The binder covered a stretch of two helices on its target, a four helix bundle protein from Coriobacteriales. Acidic and basic side chains crowded this surface, interrupted by a few leucines and a methionine. The binder was a nanobody, numbered here sequentially along its chain, as is the target. Nothing described below was measured: every structure and outcome is a prediction.

Target sequence: MSQVFQRNRKEADTDFLSLAADIRLEVLSLVSNENVVPKRKRLILGVPMAETARSLVYNVNRANRFYPSNSFNVLERKRYLGLAMADCDQLEQDFQCLIAMKCTTASELERISGMIRDEADKVSKKRKYTRIIGRESAEDRLAAARAETERLEAVVLEQPGGYNA

Starting nanobody: QVQLVESGGGLVQPGGSLRLSCAASGFTFSDYSMNWYRQVPGQGLEWVTSITISGYPVYADSVKGRFTVSRDNPKSTVSLQMNSLKPEDTGVYYCMAFSYSPPIEKHWGQGTQVTVSS

At the outset, the nanobody's CDR2 lay against target L19, D22, M115 and D118, its CDR3 reached L25, E26 and S29, and its framework W47 met E110 and R111. Each variant was built on the incumbent, the best design up to that point.

The first substitution, I104->G, removed a CDR3 side chain that rested on target S29. Following it, the target was predicted to be bound better, and the variant became the incumbent. Glycine made no lasting contact, so the benefit may have come from less crowding or a freer backbone.

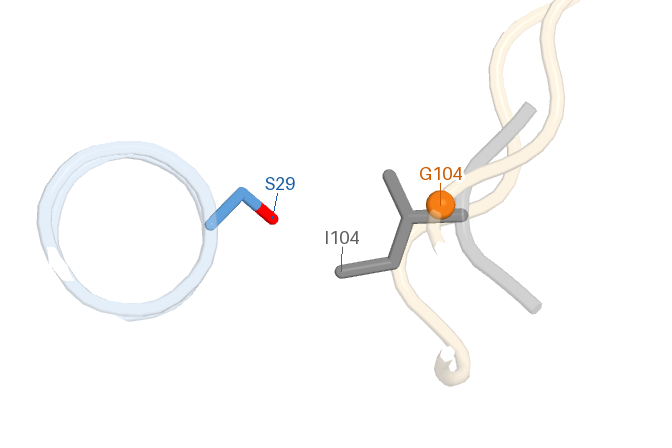
I104->G beside target S29, with the old side chain gray, the new one orange and target residues blue. These views use one predicted model apiece and draw its polar contacts as dashes; only those that persist from model to model count as bonds in the text.

V58->I enlarged a CDR2 residue that leaned on target M115. The variant performed worse than the incumbent in the model. Isoleucine touched the same methionine, so its extra carbon apparently bought nothing.

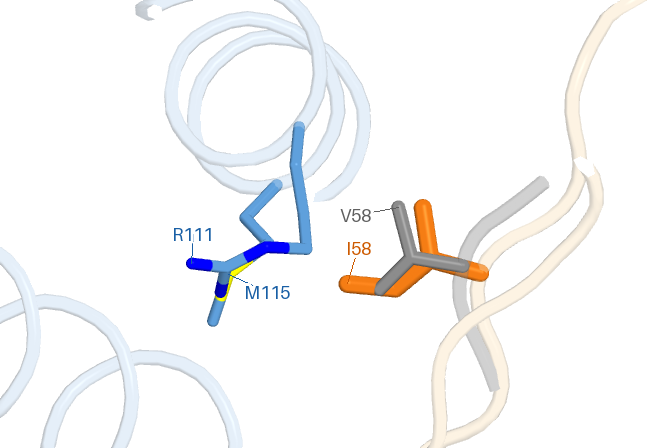
V58->I with target R111 and M115.

S50->Y replaced a CDR2 serine lying against target R111. Set against the incumbent, its predicted binding was far inferior. No reliable binding arrangement emerged, suggesting too little room for a ring.

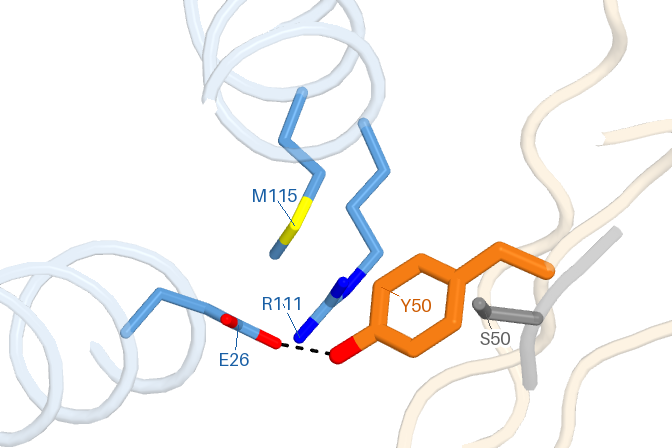
S50->Y with target E26, R111 and M115.

S50->E, S54->W and F98->I came together, at positions that respectively touched target R111, hydrogen-bonded to D22 and lay on S29. Much weaker binding was predicted, and the model could not place the nanobody with confidence. Losing the hydroxyl that served D22 was one possible cause among several.

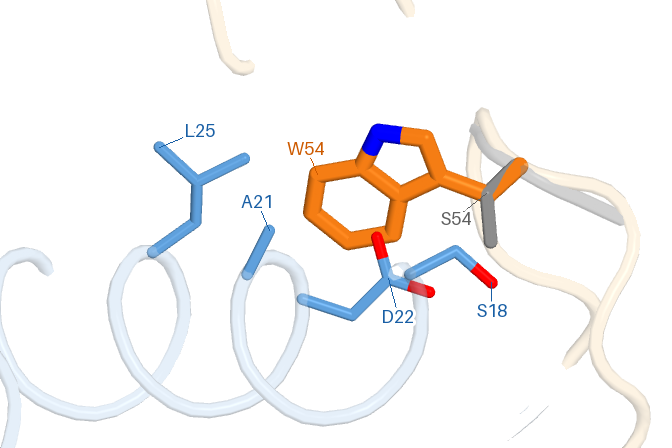
S54->W, laid onto the earlier design's pose, with target S18, A21, D22 and L25.

F98->Y, S99->G and P103->G reworked CDR3, where only the phenylalanine of these three steadily touched the target, at S29. This variant was computed to outperform the incumbent and replaced it. Y98 hydrogen-bonded to target S29 and packed against R111, G99 grazed S29, and the G103 backbone hydrogen-bonded to target N33. Binder K106 also gained a salt bridge to target E108. A more pliable loop may have settled onto these polar partners, though no substitution could be credited alone.

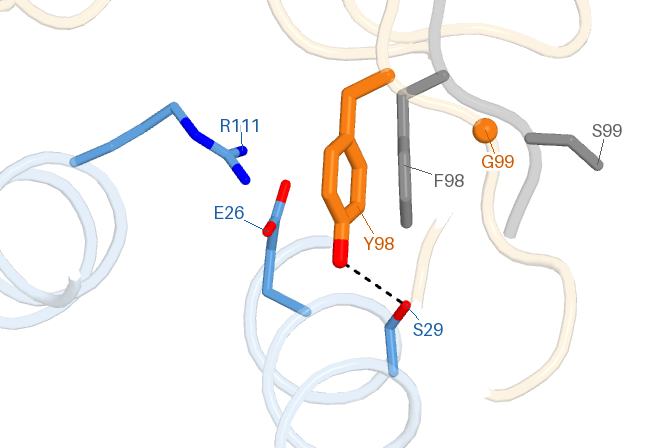
F98->Y and S99->G with target E26, S29 and R111.

Y56->W, G99->M and P102->I followed. In CDR2, Y56 had packed against target L19, D118 and K122 and hydrogen-bonded to D118, while the two CDR3 residues brushed S29 and S32. Predicted binding was inferior to the incumbent's. W56 reached target D15 but lost D118, M99 still only skimmed S29, and I102 settled on S32. Binder K64 also came near target R117, and repulsion between them may have contributed.

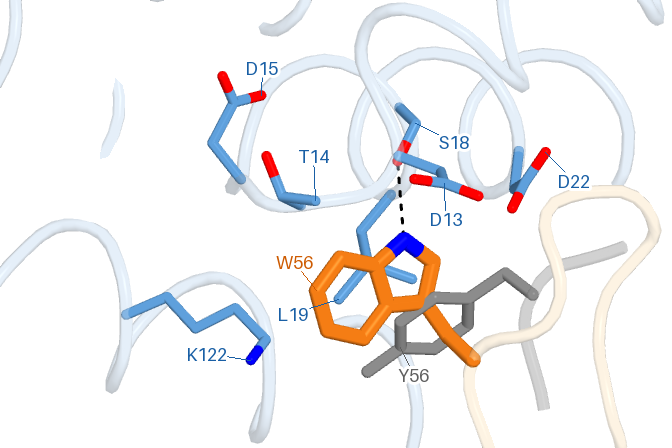
Y56->W with target D15, L19, D22 and K122 among its neighbors.

G99->Y put a ring where glycine had just grazed target S29. Following this substitution, the target was expected to be bound far worse. The tyrosine found no stable partner. Although binder D61 gained a salt bridge to target R117, the T52 contact with M115, the Y98 contact with R111 and the K106 bridge to E108 all disappeared. The ring probably disturbed the loop's shape.

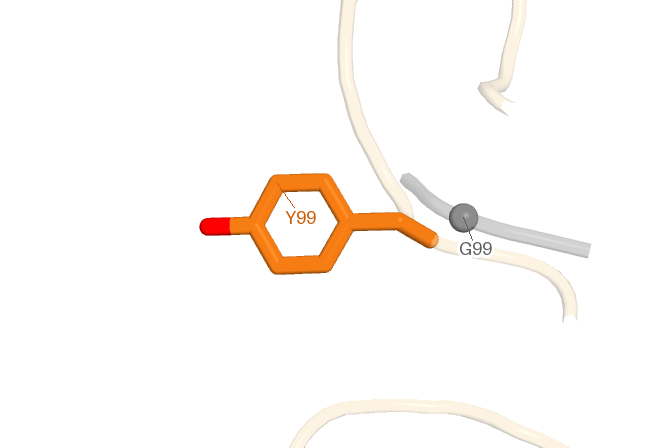
G99->Y, with no target residue close enough to be drawn.

I53->W, S54->Y and P57->N altered CDR2 residues that rested on target L25, hydrogen-bonded to D22 and skimmed D118, respectively. The variant performed far worse in the prediction, which gave no trustworthy complex. Two large rings may have overfilled the space beside the helix.

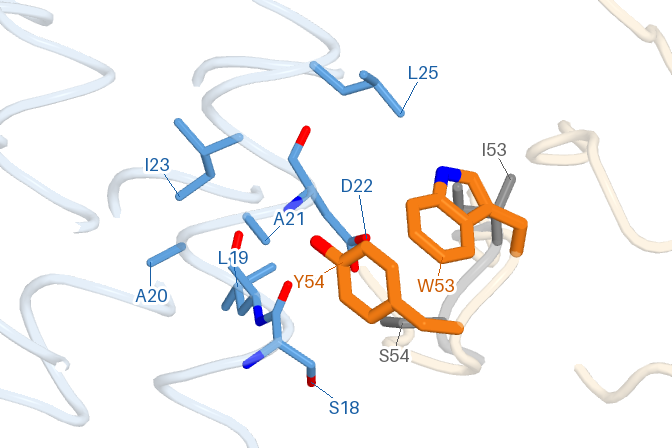
S54->Y and I53->W, laid onto the earlier design's pose, with target residues including L19, D22 and L25.

K106->H replaced the CDR3 lysine paired with target E108. Its computed binding was inferior to the incumbent's. Histidine, shorter and mostly uncharged, made no steady contact, which suggested that the salt bridge was useful. Binder Y100 gained target S29, but T52 lost M115 and Y98 lost R111.

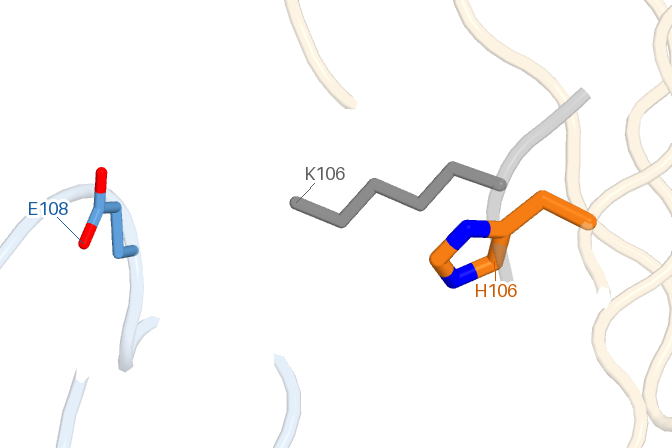
K106->H with target E108.

N35->S in CDR1 was combined with I53->P and P57->T in CDR2. N35 and P57 had lightly touched target R111 and D118, and I53 had packed against L25. The target was predicted to be bound much less well. The light contacts persisted, but P53 left L25 and binder T52 lost M115. Moving a proline within CDR2 may have reshaped it.

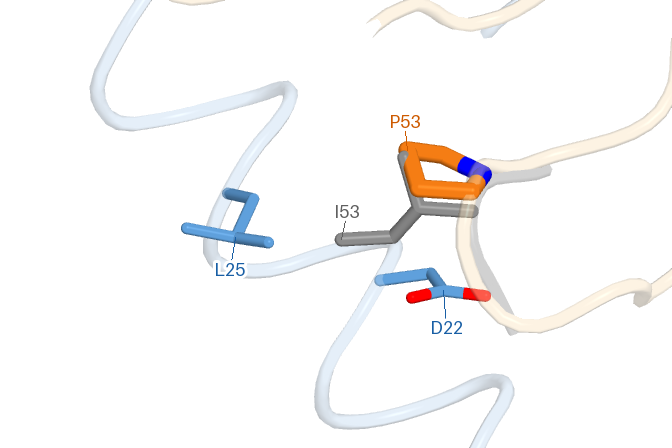
I53->P with target D22 and L25.

Y56->H, V58->I and Y98->R changed the tyrosine on target L19, D118 and K122, the valine on G114 and M115, and the tyrosine on S29 and R111. In the model the variant performed on par with the incumbent, which stayed. H56 kept L19 and the D118 hydrogen bond, and I58 kept the valine's partners. R98 formed a salt bridge with target E26 but sat near the like-charged R111, and binder K106 lost E108. Gains and losses plausibly cancelled.

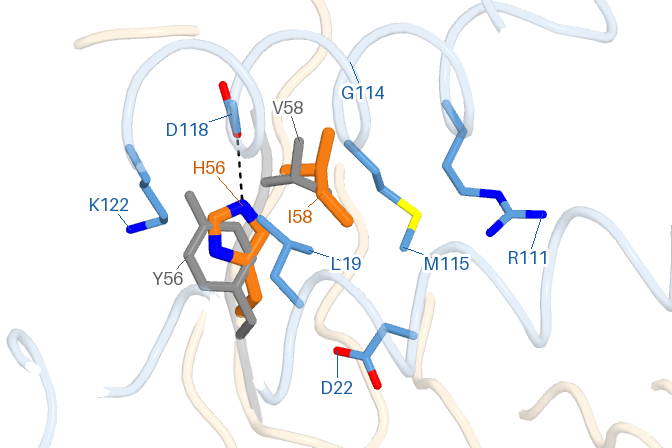
Y56->H and V58->I with target residues including L19, G114, M115 and D118.

V58->M lengthened the side chain lying on target G114 and M115. Predicted binding was far inferior. Methionine additionally reached target R111, while binder Y98 lost that arginine and K106 lost E108. As with isoleucine alone, exceeding valine's size did not help, and here it may have displaced CDR3.

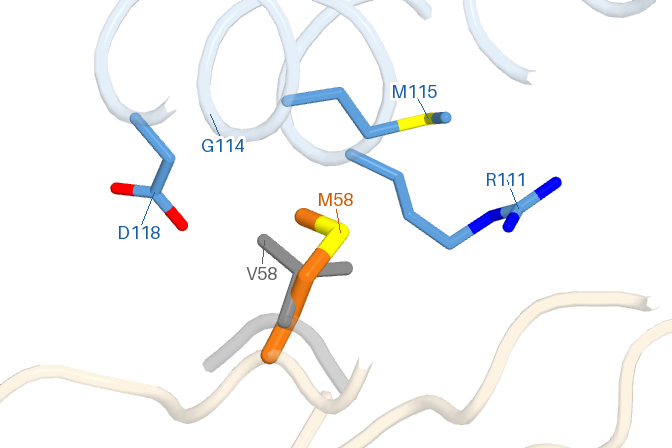
V58->M with target R111, G114, M115 and D118.

S50->Y was tried again on the present incumbent, whose serine still lay against target R111. Far poorer binding was again predicted, with no dependable placement. The remodelled CDR3 had apparently made no room for the ring.

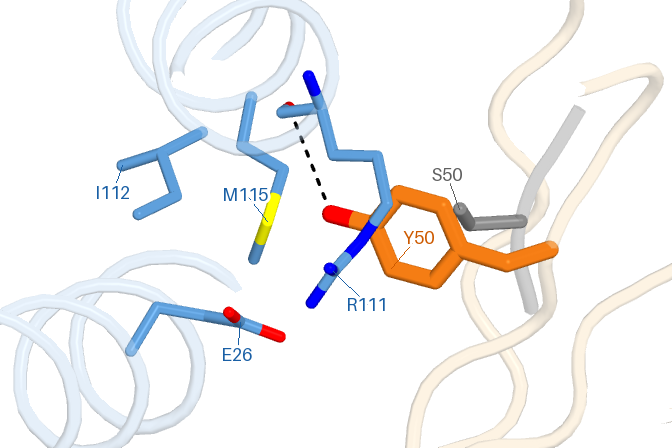
S50->Y with target E26, R111, I112 and M115.

N35->G, Y56->E and Y98->L replaced a light contact with target R111 and the tyrosines bonded to D118 and S29. The variant performed far worse in the calculation, and its position on the target was uncertain. A glutamate near target D118 could have been repelled, while leucine could not supply the hydrogen bond to S29.

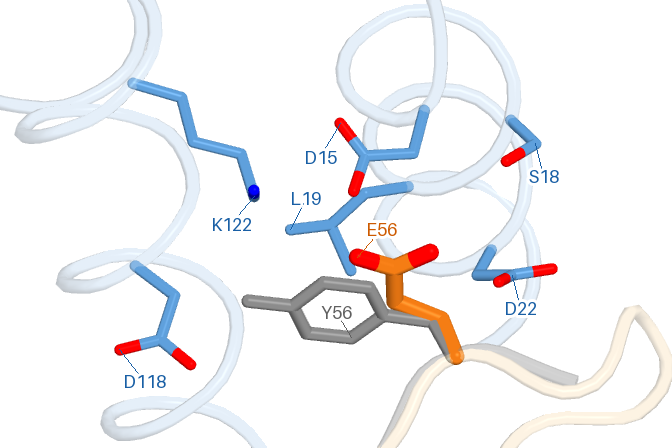
Y56->E, laid onto the earlier design's pose, with target residues including D15, L19, D22 and D118.

Y56->W returned with G99->T and S101->T, replacing the tyrosine on target L19, D118 and K122 and two CDR3 residues that brushed S29. Computed binding was far inferior to the incumbent's. W56 kept the tyrosine's contacts and added target D15, but neither threonine held the target, and binder Y98 and K106 lost R111 and E108. Branched side chains may have strained CDR3.

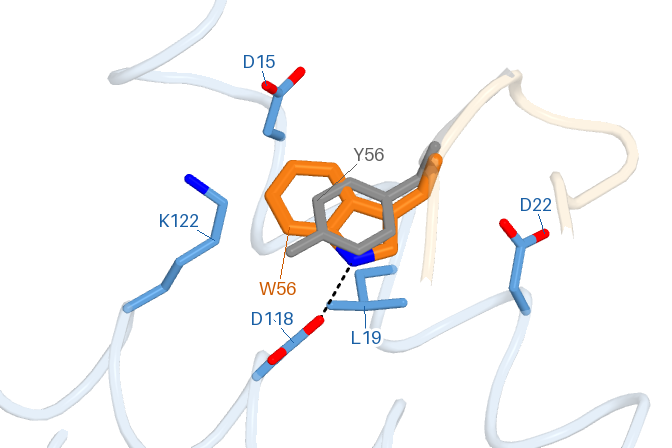
Y56->W with target D15, L19, D22, D118 and K122.

Y56->V shrank the residue that covered target L19 and K122 and hydrogen-bonded to D118. Following it, the target was predicted to be bound better, and the variant became the incumbent. Valine packed against target D15 and L19 and gave up the hydrogen bond. Binder N35 firmed up against R111, W47 gained G114, V58 shifted from G114 to D118, and T52 lost M115. The smaller side chain perhaps let the nanobody reseat itself more comfortably.

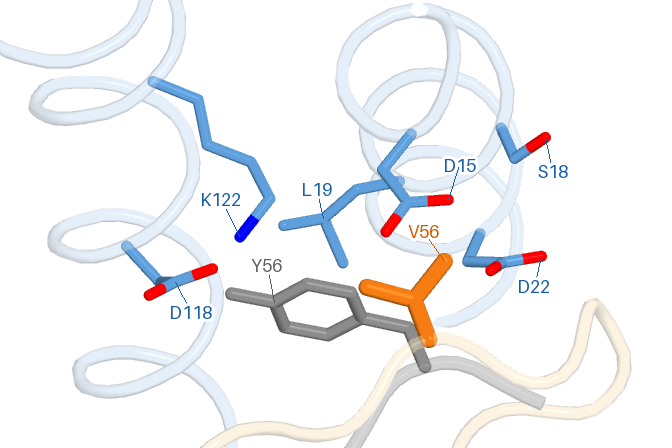
Y56->V with target residues including D15, L19, D118 and K122.

S33->Q in CDR1, I53->L in CDR2 and Y100->F in CDR3 came together. Binder S33 had skimmed target E26 and R111, I53 had skimmed D22 and L25, and Y100 had packed against L25 and E26, hydrogen-bonding to the latter. The variant performed far worse in the prediction and yielded no credible complex. Loss of the tyrosine hydroxyl was a plausible cause, but was not tested alone.

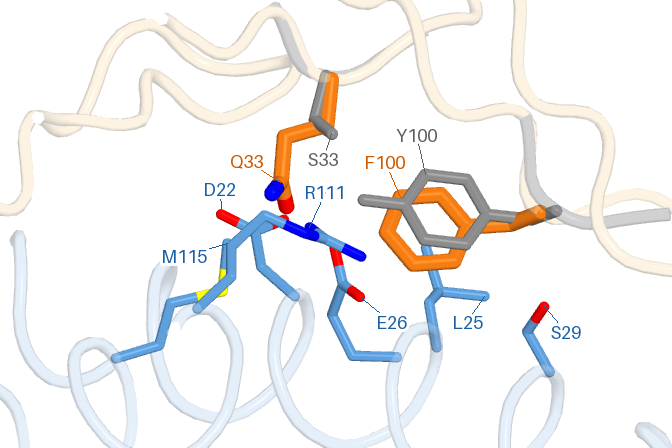
Y100->F and S33->Q, laid onto the earlier design's pose, with target residues including L25, E26 and R111.

The best design overall carried Y56->V, F98->Y, S99->G, P103->G and I104->G. It was predicted to bind far better than the starting nanobody, with a confidently modelled interface.

Final nanobody: QVQLVESGGGLVQPGGSLRLSCAASGFTFSDYSMNWYRQVPGQGLEWVTSITISGVPVYADSVKGRFTVSRDNPKSTVSLQMNSLKPEDTGVYYCMAYGYSPGGEKHWGQGTQVTVSS

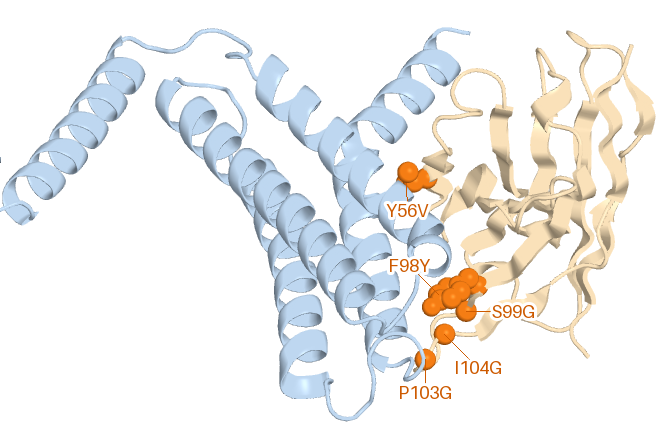
The final complex, with the target pale blue, the binder pale orange and side chains that differ from the start as orange spheres.

On this target, the predictions favored hydroxyl groups facing the polar residues of the first helix: binder T52 and S54 at target D22, Y100 at E26, and Y98 at S29. They favored compact valines at binder positions 56 and 58 over target L19 and M115, and a lysine at 106 to meet E108. Binder N35, Y37, W47 and Y98 surrounded target R111, beside which position 50 did best as a small serine. In CDR3, the preferred design had glycines at 99, 103 and 104, the latter two offering backbone hydrogen bonds to target N33 and S29. The predictions argued against a ring at 50 or 99 and a longer side chain at 58, and, less directly, against bulk at 53 and 54 or an acid at 56. Extra contacts from a larger side chain did not pay when contacts elsewhere came apart.